The target is an O-methyltransferase from Bacteroidales.

Target sequence: MARPHRVLELGTFSGYSALCLAEGLASEADEVHTVEIDDEAEPFIRGWFDRSPLGKRIRLHIGDAFDVVPQISTEPWDMVYIDANKRHYVGYLDMILPLMSPGGYIIADNTLWSGKVADDEALRHDPQARGVAEFNERVARDPRLETVILPLRDGLSLIRVVPA

Starting nanobody, numbered sequentially along the chain: QVQLQESGGGLVQAGGSLRLSCAASGSTISRSELGWYRQAPGKQRELVAAIYLYISNDYANSVKGRFTISRDNAANTVYLQMNSLKPEDTAVYYCNVERVLGSRGEISYWGQGTQVTVSS

This is the structural model for those sequences.
């Protein structure tokens, strides 16, 4: 897999994954764009990035991904990392697919969700599990996507957007 | 901060209908997870209906086919249409908004409640 030039992350959380993504960039001129809805976390996240040499390659956007992503998608994305509201995973997929470079990758975290995605009883009682389960089914059926789920922590889906 | 105000409760005969409204202020609810809960005297608060953006709505088994949750994003309001009401539906009904925050998990906001009383 070639190193990406344009990387988008949905859900910054602590900022650790954004730094990891920045380490994988193709060149020093490239940037990771990371989106976080929790504005109270912003000073901590920016402080963390300011203390790292890789932080200069990270653009933090505070806001709802459904508002922010259309505004910053001026060129196609080579890689999109999804780790935000699990109930919205299908919505994130619908938004980012037309914005992807051909042959680009989508990485979705927590896609096994402690095994709940395969448990009908758990699905009835956990809307986050239902969101991930619907995402997994949707991705598995789309002929434009090639997918493998890695059994790392709580599931990591590696999804390749097949060139036309 | 989200503030929630329920309305539309009251006294109604069995078989009747009511429409509850929950007006939100302080923030838009257009992308929020929304719900109606109820609490009868001496019972715990229970989920009645929940509305989501990208997954199917959820209903308590006791209200399926009779109650419908909906939202009006322009009015910043969530509704509960209650048809074929039964005395067992008598409770205080509460509106709920959940906001998912990354590292801090979820925050729930609750309304003050509106009384629904169904007479036989």
């Amino acid at each position: 897999m070639a190193r990406p030039h344009r990387v988008l992350e949905l859900g910054t959380f602590s900022g650790y994954s954004a730094l990891c993504l920045a380490e994988g960039l193709a060149s020093e001129a490239d940037e990771v764009h990371t989106v976080e809805i929790d504005d109270e976390a912003e000073p901590f996240i920016r402080g963390w990035f300011d203390r790292s040499p890789l932080g200069k390659r990270i653009r933090l956007h505070i806001g709802d991904a459904f508002d922010v992503v259309p505004q910053i998608s001026t060129e196609p994305w080579d890689m999109v990392y999804i780790d935000a509201n699990k109930r919205h995973y299908v919505g994130y997929l619908d938004m980012i697919l037309p914005l992807m470079s051909p042959g680009g990758y989508i990485i979705a975290d927590n896609t096994l969700w402690s095994g709940k995605v395969a448990d009908d009883e758990a699905l009835r009682h956990d809307p986050q599990a239902r969101g991930v389960a619907e995402f997994n089914e949707r991705v598995a059926r789309d002929p434009r996507l090639e997918t493998v789920i890695l059994p790392l922590r709580d599931g990591l889906s590696l999804i390749r957007v097949v060139p036309a | 901060q989200v503030q929630l105000q329920e309305s539309g409760g009251g006294l109604v005969q069995a078989g009747g209908s009511l429409r509850l409204s929950c007006a939100a202020s302080g923030s838009t609810i257009s992308r929020s997870e929304l719900g109606w809960y109820r609490q009868a005297p001496g019972k715990q608060r229970e989920l009645v209906a929940a509305i989501y953006l990208y997954i199917s709505n959820d209903y308590a088994n006791s209200v399926k086919g009779r109650f419908t949750i909906s939202r009006d994003n322009a009015a910043n309001t969530v509704y509960l249409q209650m048809n074929s009401l039964k005395p067992e539906d008598t409770a205080v009904y509460y509106c709920n908004v959940e906001r998912v925050l990354g590292s801090r998990g979820e925050i729930s906001y609750w309304g003050q409640g509106t009384q629904v009383t169904v007479s036989s």

Every structure and outcome here reflects a computational prediction of the interface, not a laboratory measurement.

Problem 1. The binder's Gly102, in CDR3, only grazes target Phe13 and Glu36. Would the p.Gly102Leu variant be predicted to bind better or worse than the starting design?

Solution. Far better, by prediction. Leu102 nestles among target Leu10, Gly11, Val35, Ile37, Ala65, Ala84 and Tyr92, and its backbone hydrogen-bonds to that of Asn85. CDR2 gains contacts with target His125 and Arg130, while some packing against Arg87 and Glu40 is lost. A substantial side chain probably helps seat the loop where glycine offered little, and these mostly nonpolar surroundings suit leucine. This variant becomes the parent sequence, on which the next step builds.

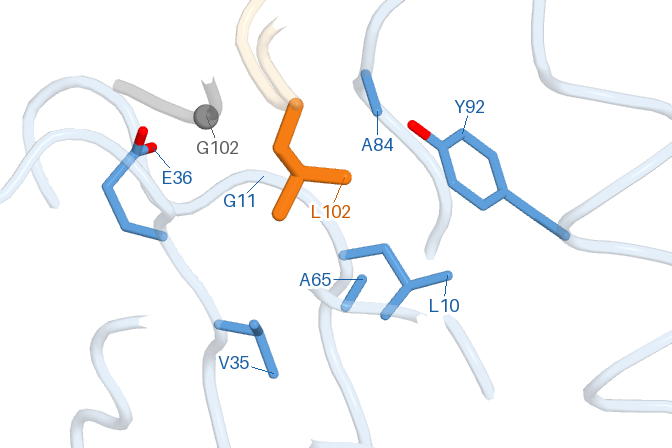
Close-up of p.Gly102Leu, with the old binder laid onto the new pose, the old residue gray, the new one orange, and target residues including Leu10, Val35 and Tyr92 blue. Each close-up shows one of several predicted models, with close polar atoms joined by dashes; only those that persist from model to model count as bonds in the text.

Problem 2. Binder Glu106, in CDR3, hydrogen-bonds to target Asn85 and lies against Arg87 in a salt bridge. Is p.Glu106Val expected to be affinity-enhancing or affinity-reducing?

Solution. Expected to be neither. Valine only brushes target Arg87, and binder Ile55 and Ser103 lose contacts with target Pro127 and Glu36, respectively. Other acidic binder residues near that arginine may make the bridge dispensable. The parent sequence stays.

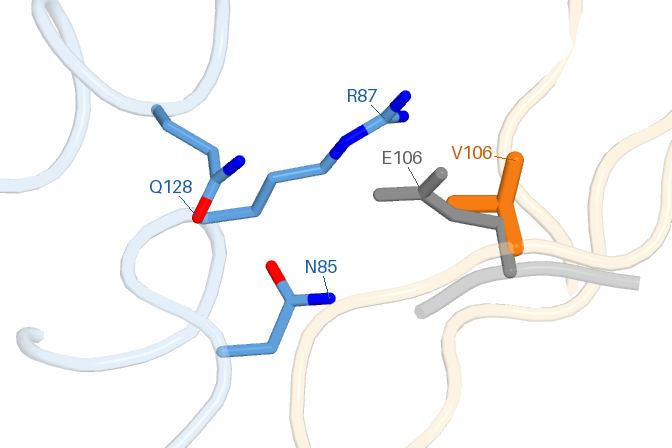
Close-up of p.Glu106Val with target Asn85, Arg87 and Gln128.

Problem 3. Binder Glu33, in CDR1, forms a salt bridge with target Arg87 and a hydrogen bond with His88. Binder Asn57, in CDR2, has a backbone hydrogen bond to target Arg130. What's the likely effect of p.Glu33Asp/p.Asn57Asp?

Solution. A gain in predicted binding. Asp33 keeps the salt bridge without the bond to target His88, and Asp57 keeps the backbone bond. These contacts do not explain the gain. Extra negative charge near target Arg130 may help, but neither mutation can be credited alone. Both are carried into the parent sequence.

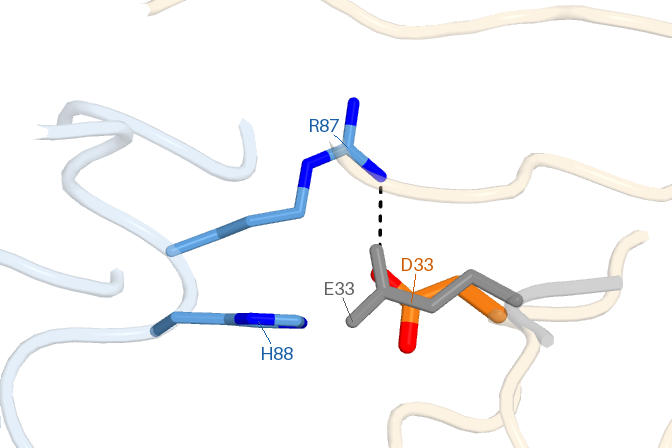
Close-up of p.Glu33Asp with target Arg87 and His88.

Problem 4. Binder Tyr54, in CDR2, rests against target Phe66, His88 and Gly91. Would the p.Tyr54Asp variant be predicted to bind better or worse than the parent sequence?

Solution. Far worse, and the prediction yields no reliable placement of the binder. Replacing a broad ring with a short, charged group probably sacrifices packing and puts a group that needs water against a largely nonpolar patch. Tyr54 is kept.

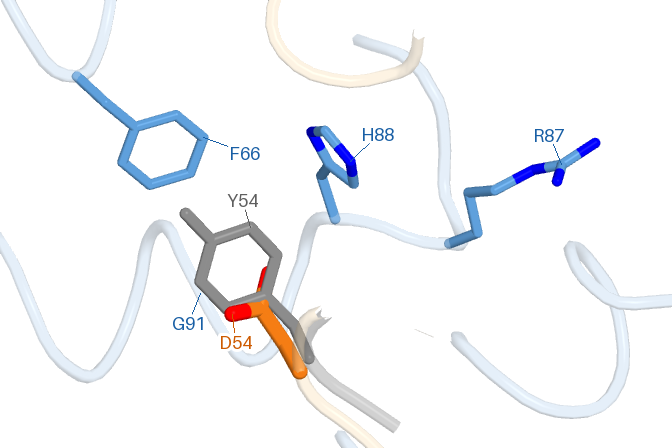
The p.Tyr54Asp variant laid onto the earlier pose, with target Phe66, Arg87, His88 and Gly91.

Problem 5. Binder Leu53 makes only glancing contact with target His88, while its neighbour Tyr54 covers target Phe66, His88 and Gly91. Is p.Leu53Phe/p.Tyr54Thr expected to enhance or reduce affinity?

Solution. Expected to do neither. Phe53 now lies against target Phe66 and His88, and Thr54 meets target His88 and Gly91 while hydrogen-bonding to the Arg87 backbone. Binder Arg31 also gains packing against target Phe66. The new ring may substitute for the lost one, although this step cannot separate the mutations. Neither is retained.

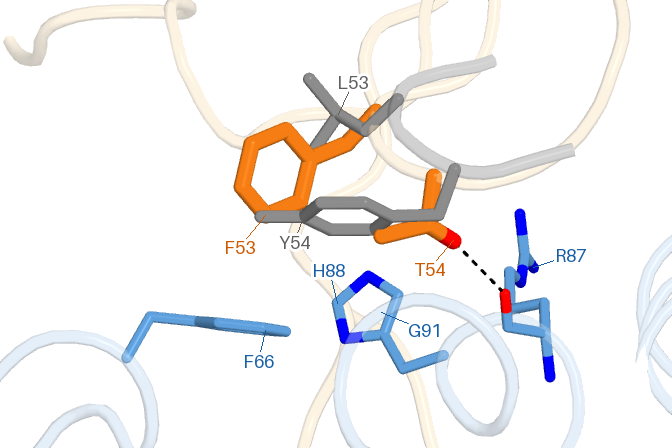
Close-up of p.Leu53Phe/p.Tyr54Thr with target Phe66, Arg87, His88 and Gly91.

Problem 6. With Asp33 and Asp57 now in the binder, Glu106 still engages target Asn85 and Arg87. What's the likely effect of p.Glu106Val in this background?

Solution. Likely no real change in modelled binding. Valine merely skims both target residues. Binder Asp33 and Glu98 also pair with target Arg87, which may cushion the loss. The parent sequence is unchanged.

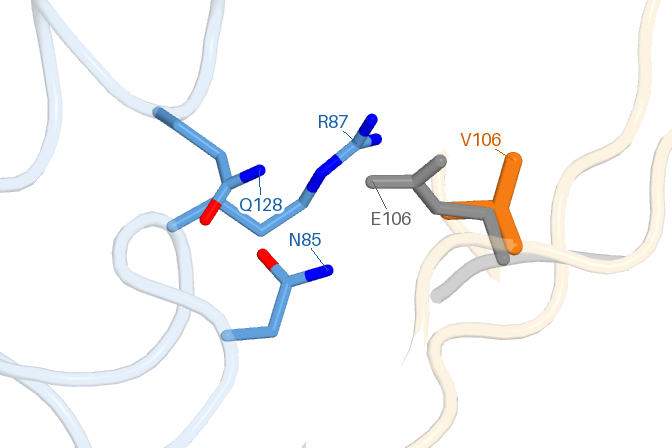
Close-up of p.Glu106Val beside target Asn85, Arg87 and Gln128.

Problem 7. In CDR3, binder Leu102 fills the pocket around target Leu10, Val35 and Tyr92 and bonds to the Asn85 backbone. Binder Arg104 forms a salt bridge with target Asp83. Would p.Leu102Tyr/p.Arg104Met be predicted to bind better or worse than the parent sequence?

Solution. Neither; the prediction is about the same. Tyr102 lies against target Asp38 instead of the pocket, Met104 makes only faint contacts, and binder Leu101 leaves target Ile37. Binder Ser103 now supplies the backbone bond to target Asn85. The loop may have found another workable seating, but the contacts do not explain why leaving the pocket costs so little. The pair is not kept.

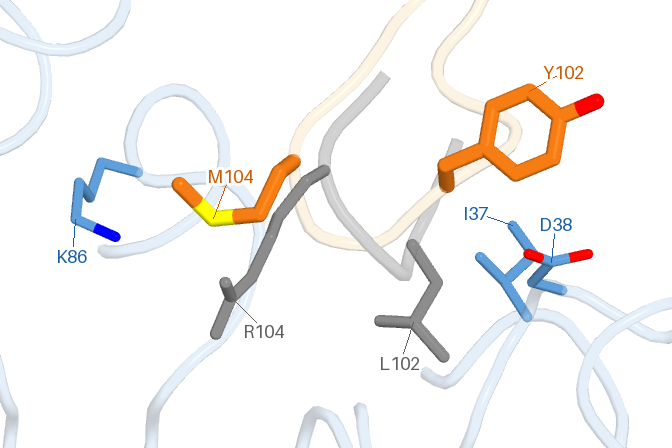
Close-up of p.Leu102Tyr/p.Arg104Met, with the old binder laid onto the new pose, near target Ile37, Asp38 and Lys86.

Problem 8. Binder Ser103, in CDR3, hydrogen-bonds to target Glu36. Is p.Ser103Arg expected to be affinity-enhancing or affinity-reducing?

Solution. Expected to be neither. Arginine leans on target Phe13 rather than pairing with Glu36, and binder Asp58 loses its salt bridge to target Arg130. The new packing may offset the lost polar contacts. Ser103 stays.

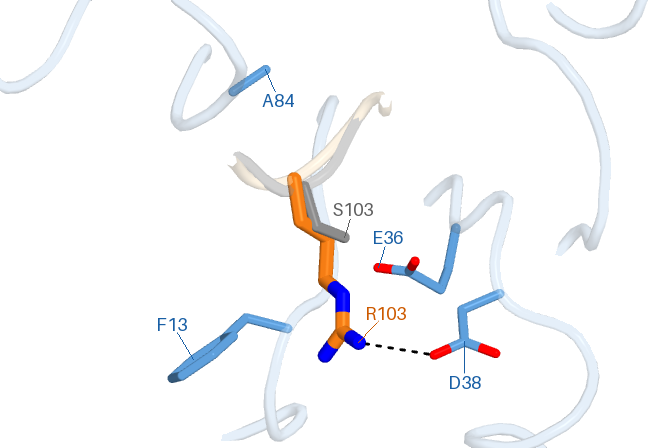
Close-up of p.Ser103Arg with target Phe13, Glu36, Asp38 and Ala84.

Problem 9. Binder Ile55, in CDR2, fits against a target helix at Pro127, Arg130, Gly131 and Glu134. What's the likely effect of p.Ile55Phe?

Solution. A loss in predicted binding. The ring reaches target Arg87 but gives up Glu134, and binder Ser56 and Asp57 lose hydrogen bonds to target Glu134 and Arg130, respectively. The extra bulk probably nudges the neighbouring residues out of position along the helix. Ile55 is kept.

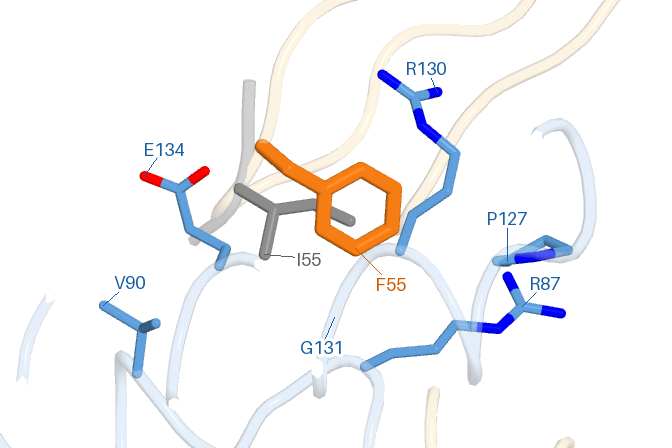
Close-up of p.Ile55Phe with target residues including Arg87, Pro127, Arg130 and Glu134.

Problem 10. Binder Asp57 has a backbone hydrogen bond to target Arg130, and binder Arg99, in CDR3, forms a salt bridge with target Asp64. Would p.Asp57Ser/p.Arg99Lys be predicted to bind better or worse than the parent sequence?

Solution. Neither; it is computed to be about the same. Ser57 keeps the backbone bond, which needs no particular side chain. Lys99 finds no lasting partner, and CDR3 loses some packing at target Ile37 and Leu10. Neither the bridge nor the charge at binder position 57 seems essential. The parent sequence stands.

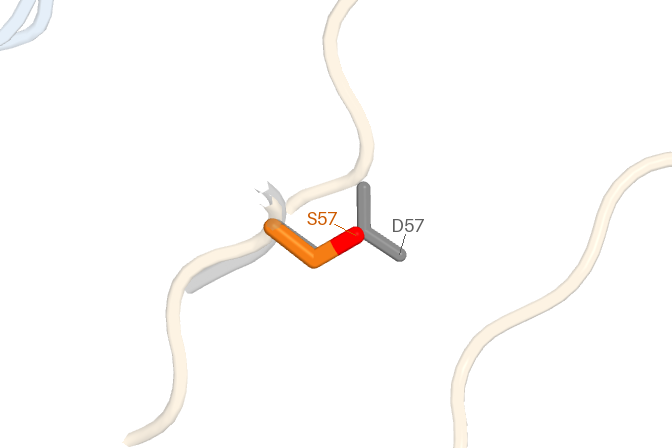
Close-up of p.Asp57Ser, with no target residue near enough to be drawn.

Problem 11. Binder Tyr52, in CDR2, sits against target Pro127. Is p.Tyr52Phe expected to enhance or reduce affinity?

Solution. Expected to do neither. Phenylalanine preserves the contact, although binder Ile55 loses its own with that proline. The ring probably does the work here, with little help from the hydroxyl. The mutation is not carried forward.

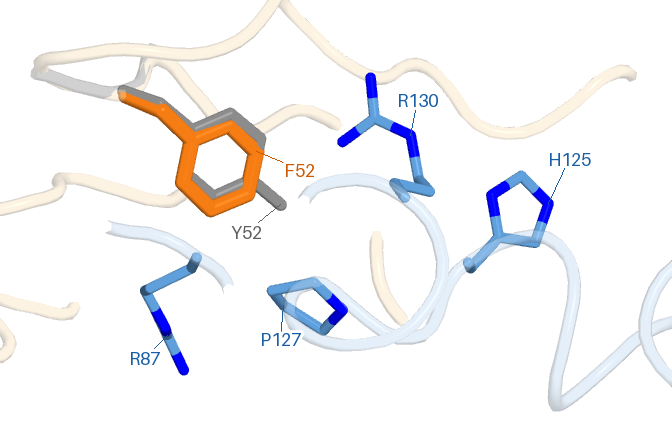
Close-up of p.Tyr52Phe with target Arg87, His125, Pro127 and Arg130.

Problem 12. Binder Arg99 pairs its positive charge with target Asp64. What's the likely effect of p.Arg99His?

Solution. Likely no real change in computed binding. Histidine has no consistent contact with the target. As with lysine, losing the bridge seems cheap, perhaps because binder Arg31 also pairs with target Asp64. Arg99 remains.

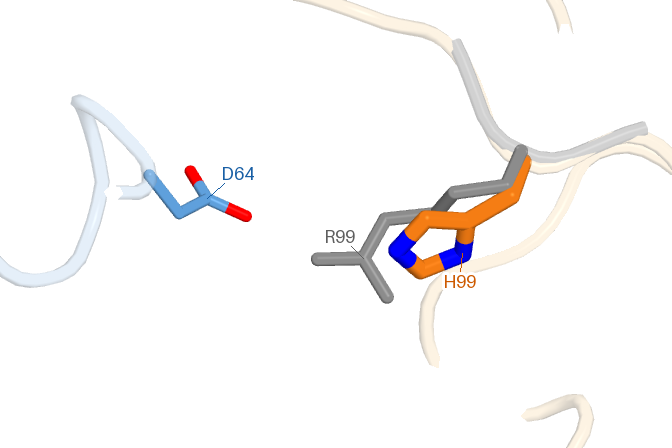
Close-up of p.Arg99His with target Asp64.

Problem 13. The ring of binder Tyr54 lies across target Phe66, His88 and Gly91. Would the p.Tyr54Lys variant be predicted to bind better or worse than the parent sequence?

Solution. Far worse in the prediction, with no trustworthy pose from which to read contacts. Both aspartate and lysine fare badly, whereas threonine is tolerated alongside binder Phe53. This suggests that the patch needs aromatic cover, disfavors charge of either sign, or both. Tyr54 stays.

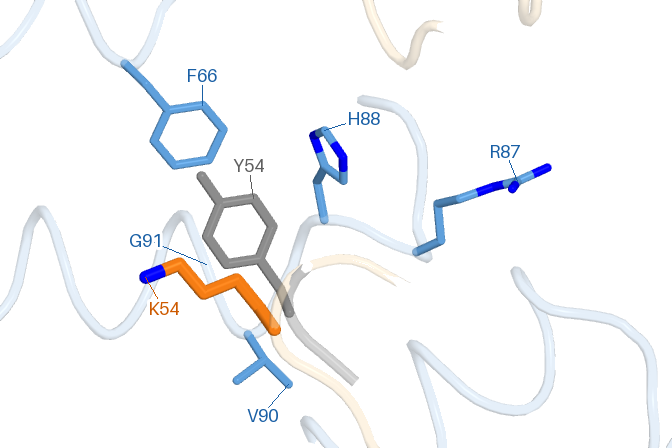
The p.Tyr54Lys variant laid onto the earlier pose, with target residues including Phe66, His88 and Gly91.

Problem 14. Binder Ser56, in CDR2, makes side-chain and backbone hydrogen bonds with target Arg130 and Glu134. Is p.Ser56Gly expected to be affinity-enhancing or affinity-reducing?

Solution. Expected to be reducing. Glycine scarcely reaches target Arg130. Binder Ile55 gains a backbone bond to that arginine but slips off target Gly131 and Glu134, and binder Asp58 loses packing against target His125. Removing the hydroxyl and loosening the backbone probably unsettle this stretch. Ser56 is kept.

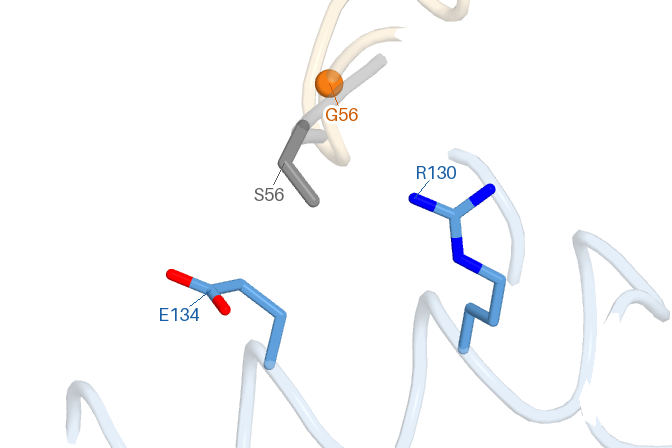
Close-up of p.Ser56Gly with target Arg130 and Glu134.

Problem 15. Binder Glu98, in CDR3, forms a salt bridge with target Arg87. What's the likely effect of p.Glu98Arg?

Solution. A loss in predicted binding. The new arginine sits close to target Arg87, so attraction probably turns into repulsion. The parent sequence keeps Glu98.

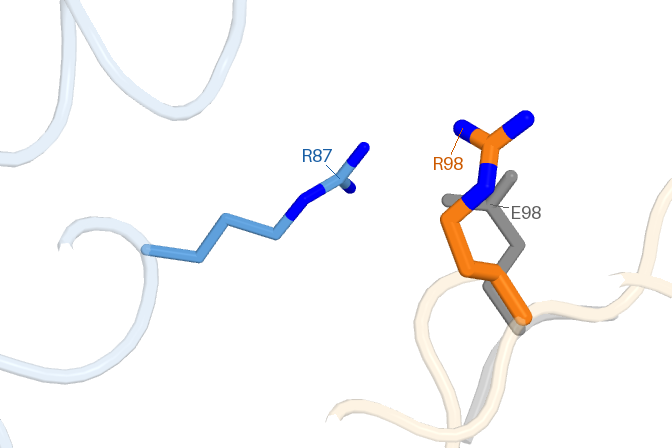
Close-up of p.Glu98Arg with target Arg87.

Problem 16. Binder Gly105, in CDR3, has a backbone hydrogen bond to target Asn85. Would p.Gly105Ser be predicted to bind better or worse than the parent sequence?

Solution. Neither; modelled binding is about the same. Serine only grazes target Asn85, and binder Ser103 loses its bond to target Glu36. These bonds probably contribute little. The mutation is set aside.

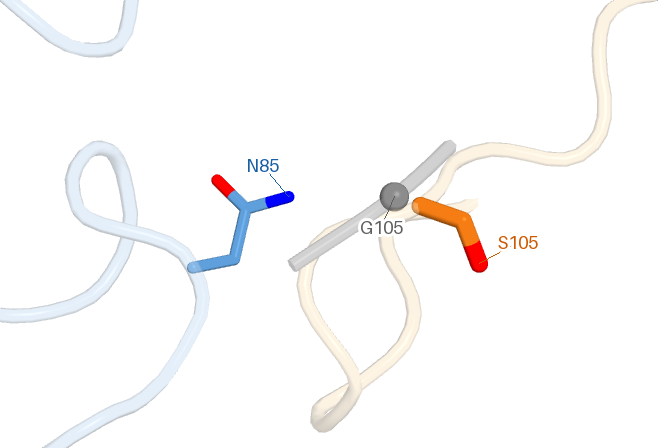
Close-up of p.Gly105Ser with target Asn85.

The best design overall carries p.Glu33Asp/p.Asn57Asp/p.Gly102Leu. It is predicted to bind far better than the starting nanobody, with moderate confidence in the modelled interface.

Final sequence: QVQLQESGGGLVQAGGSLRLSCAASGSTISRSDLGWYRQAPGKQRELVAAIYLYISDDYANSVKGRFTISRDNAANTVYLQMNSLKPEDTAVYYCNVERVLLSRGEISYWGQGTQVTVSS

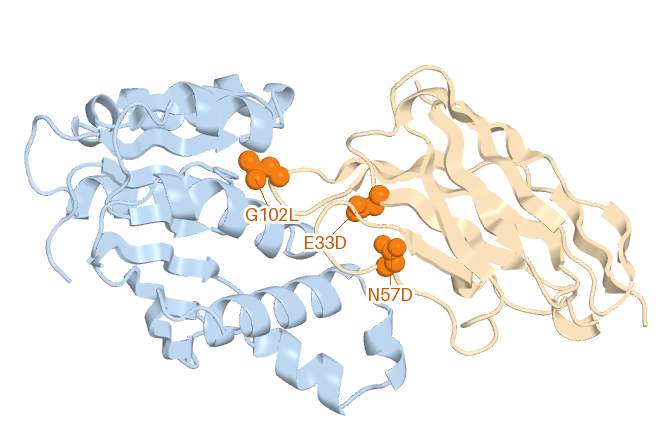
The whole final complex, with the target pale blue, the binder pale orange and side chains that differ from the start as orange spheres.

Against this target, the predictions favor a substantial side chain at binder position 102. Leucine in the pocket around target Leu10, Val35 and Tyr92 gives the largest gain, though tyrosine paired with Met104 does about as well without filling it. They also favor an aromatic ring over target Phe66 and His88, supplied by binder Tyr54 or by Phe53 together with Thr54. Along the target helix from Pro127 to Glu134, they prefer the binder's branched Ile55 and hydrogen-bonding Ser56. Target Arg87 suits acidic partners such as binder Glu98 and Asp33, the latter an improvement shown only together with Asp57.

Binder positions 52, 99, 103, 105 and 106 tolerate the substitutions tried, without predicted gain. The changes to avoid, by these predictions, are a charged residue at 54, a bulky ring at 55, glycine at 56 and a positive charge at 98.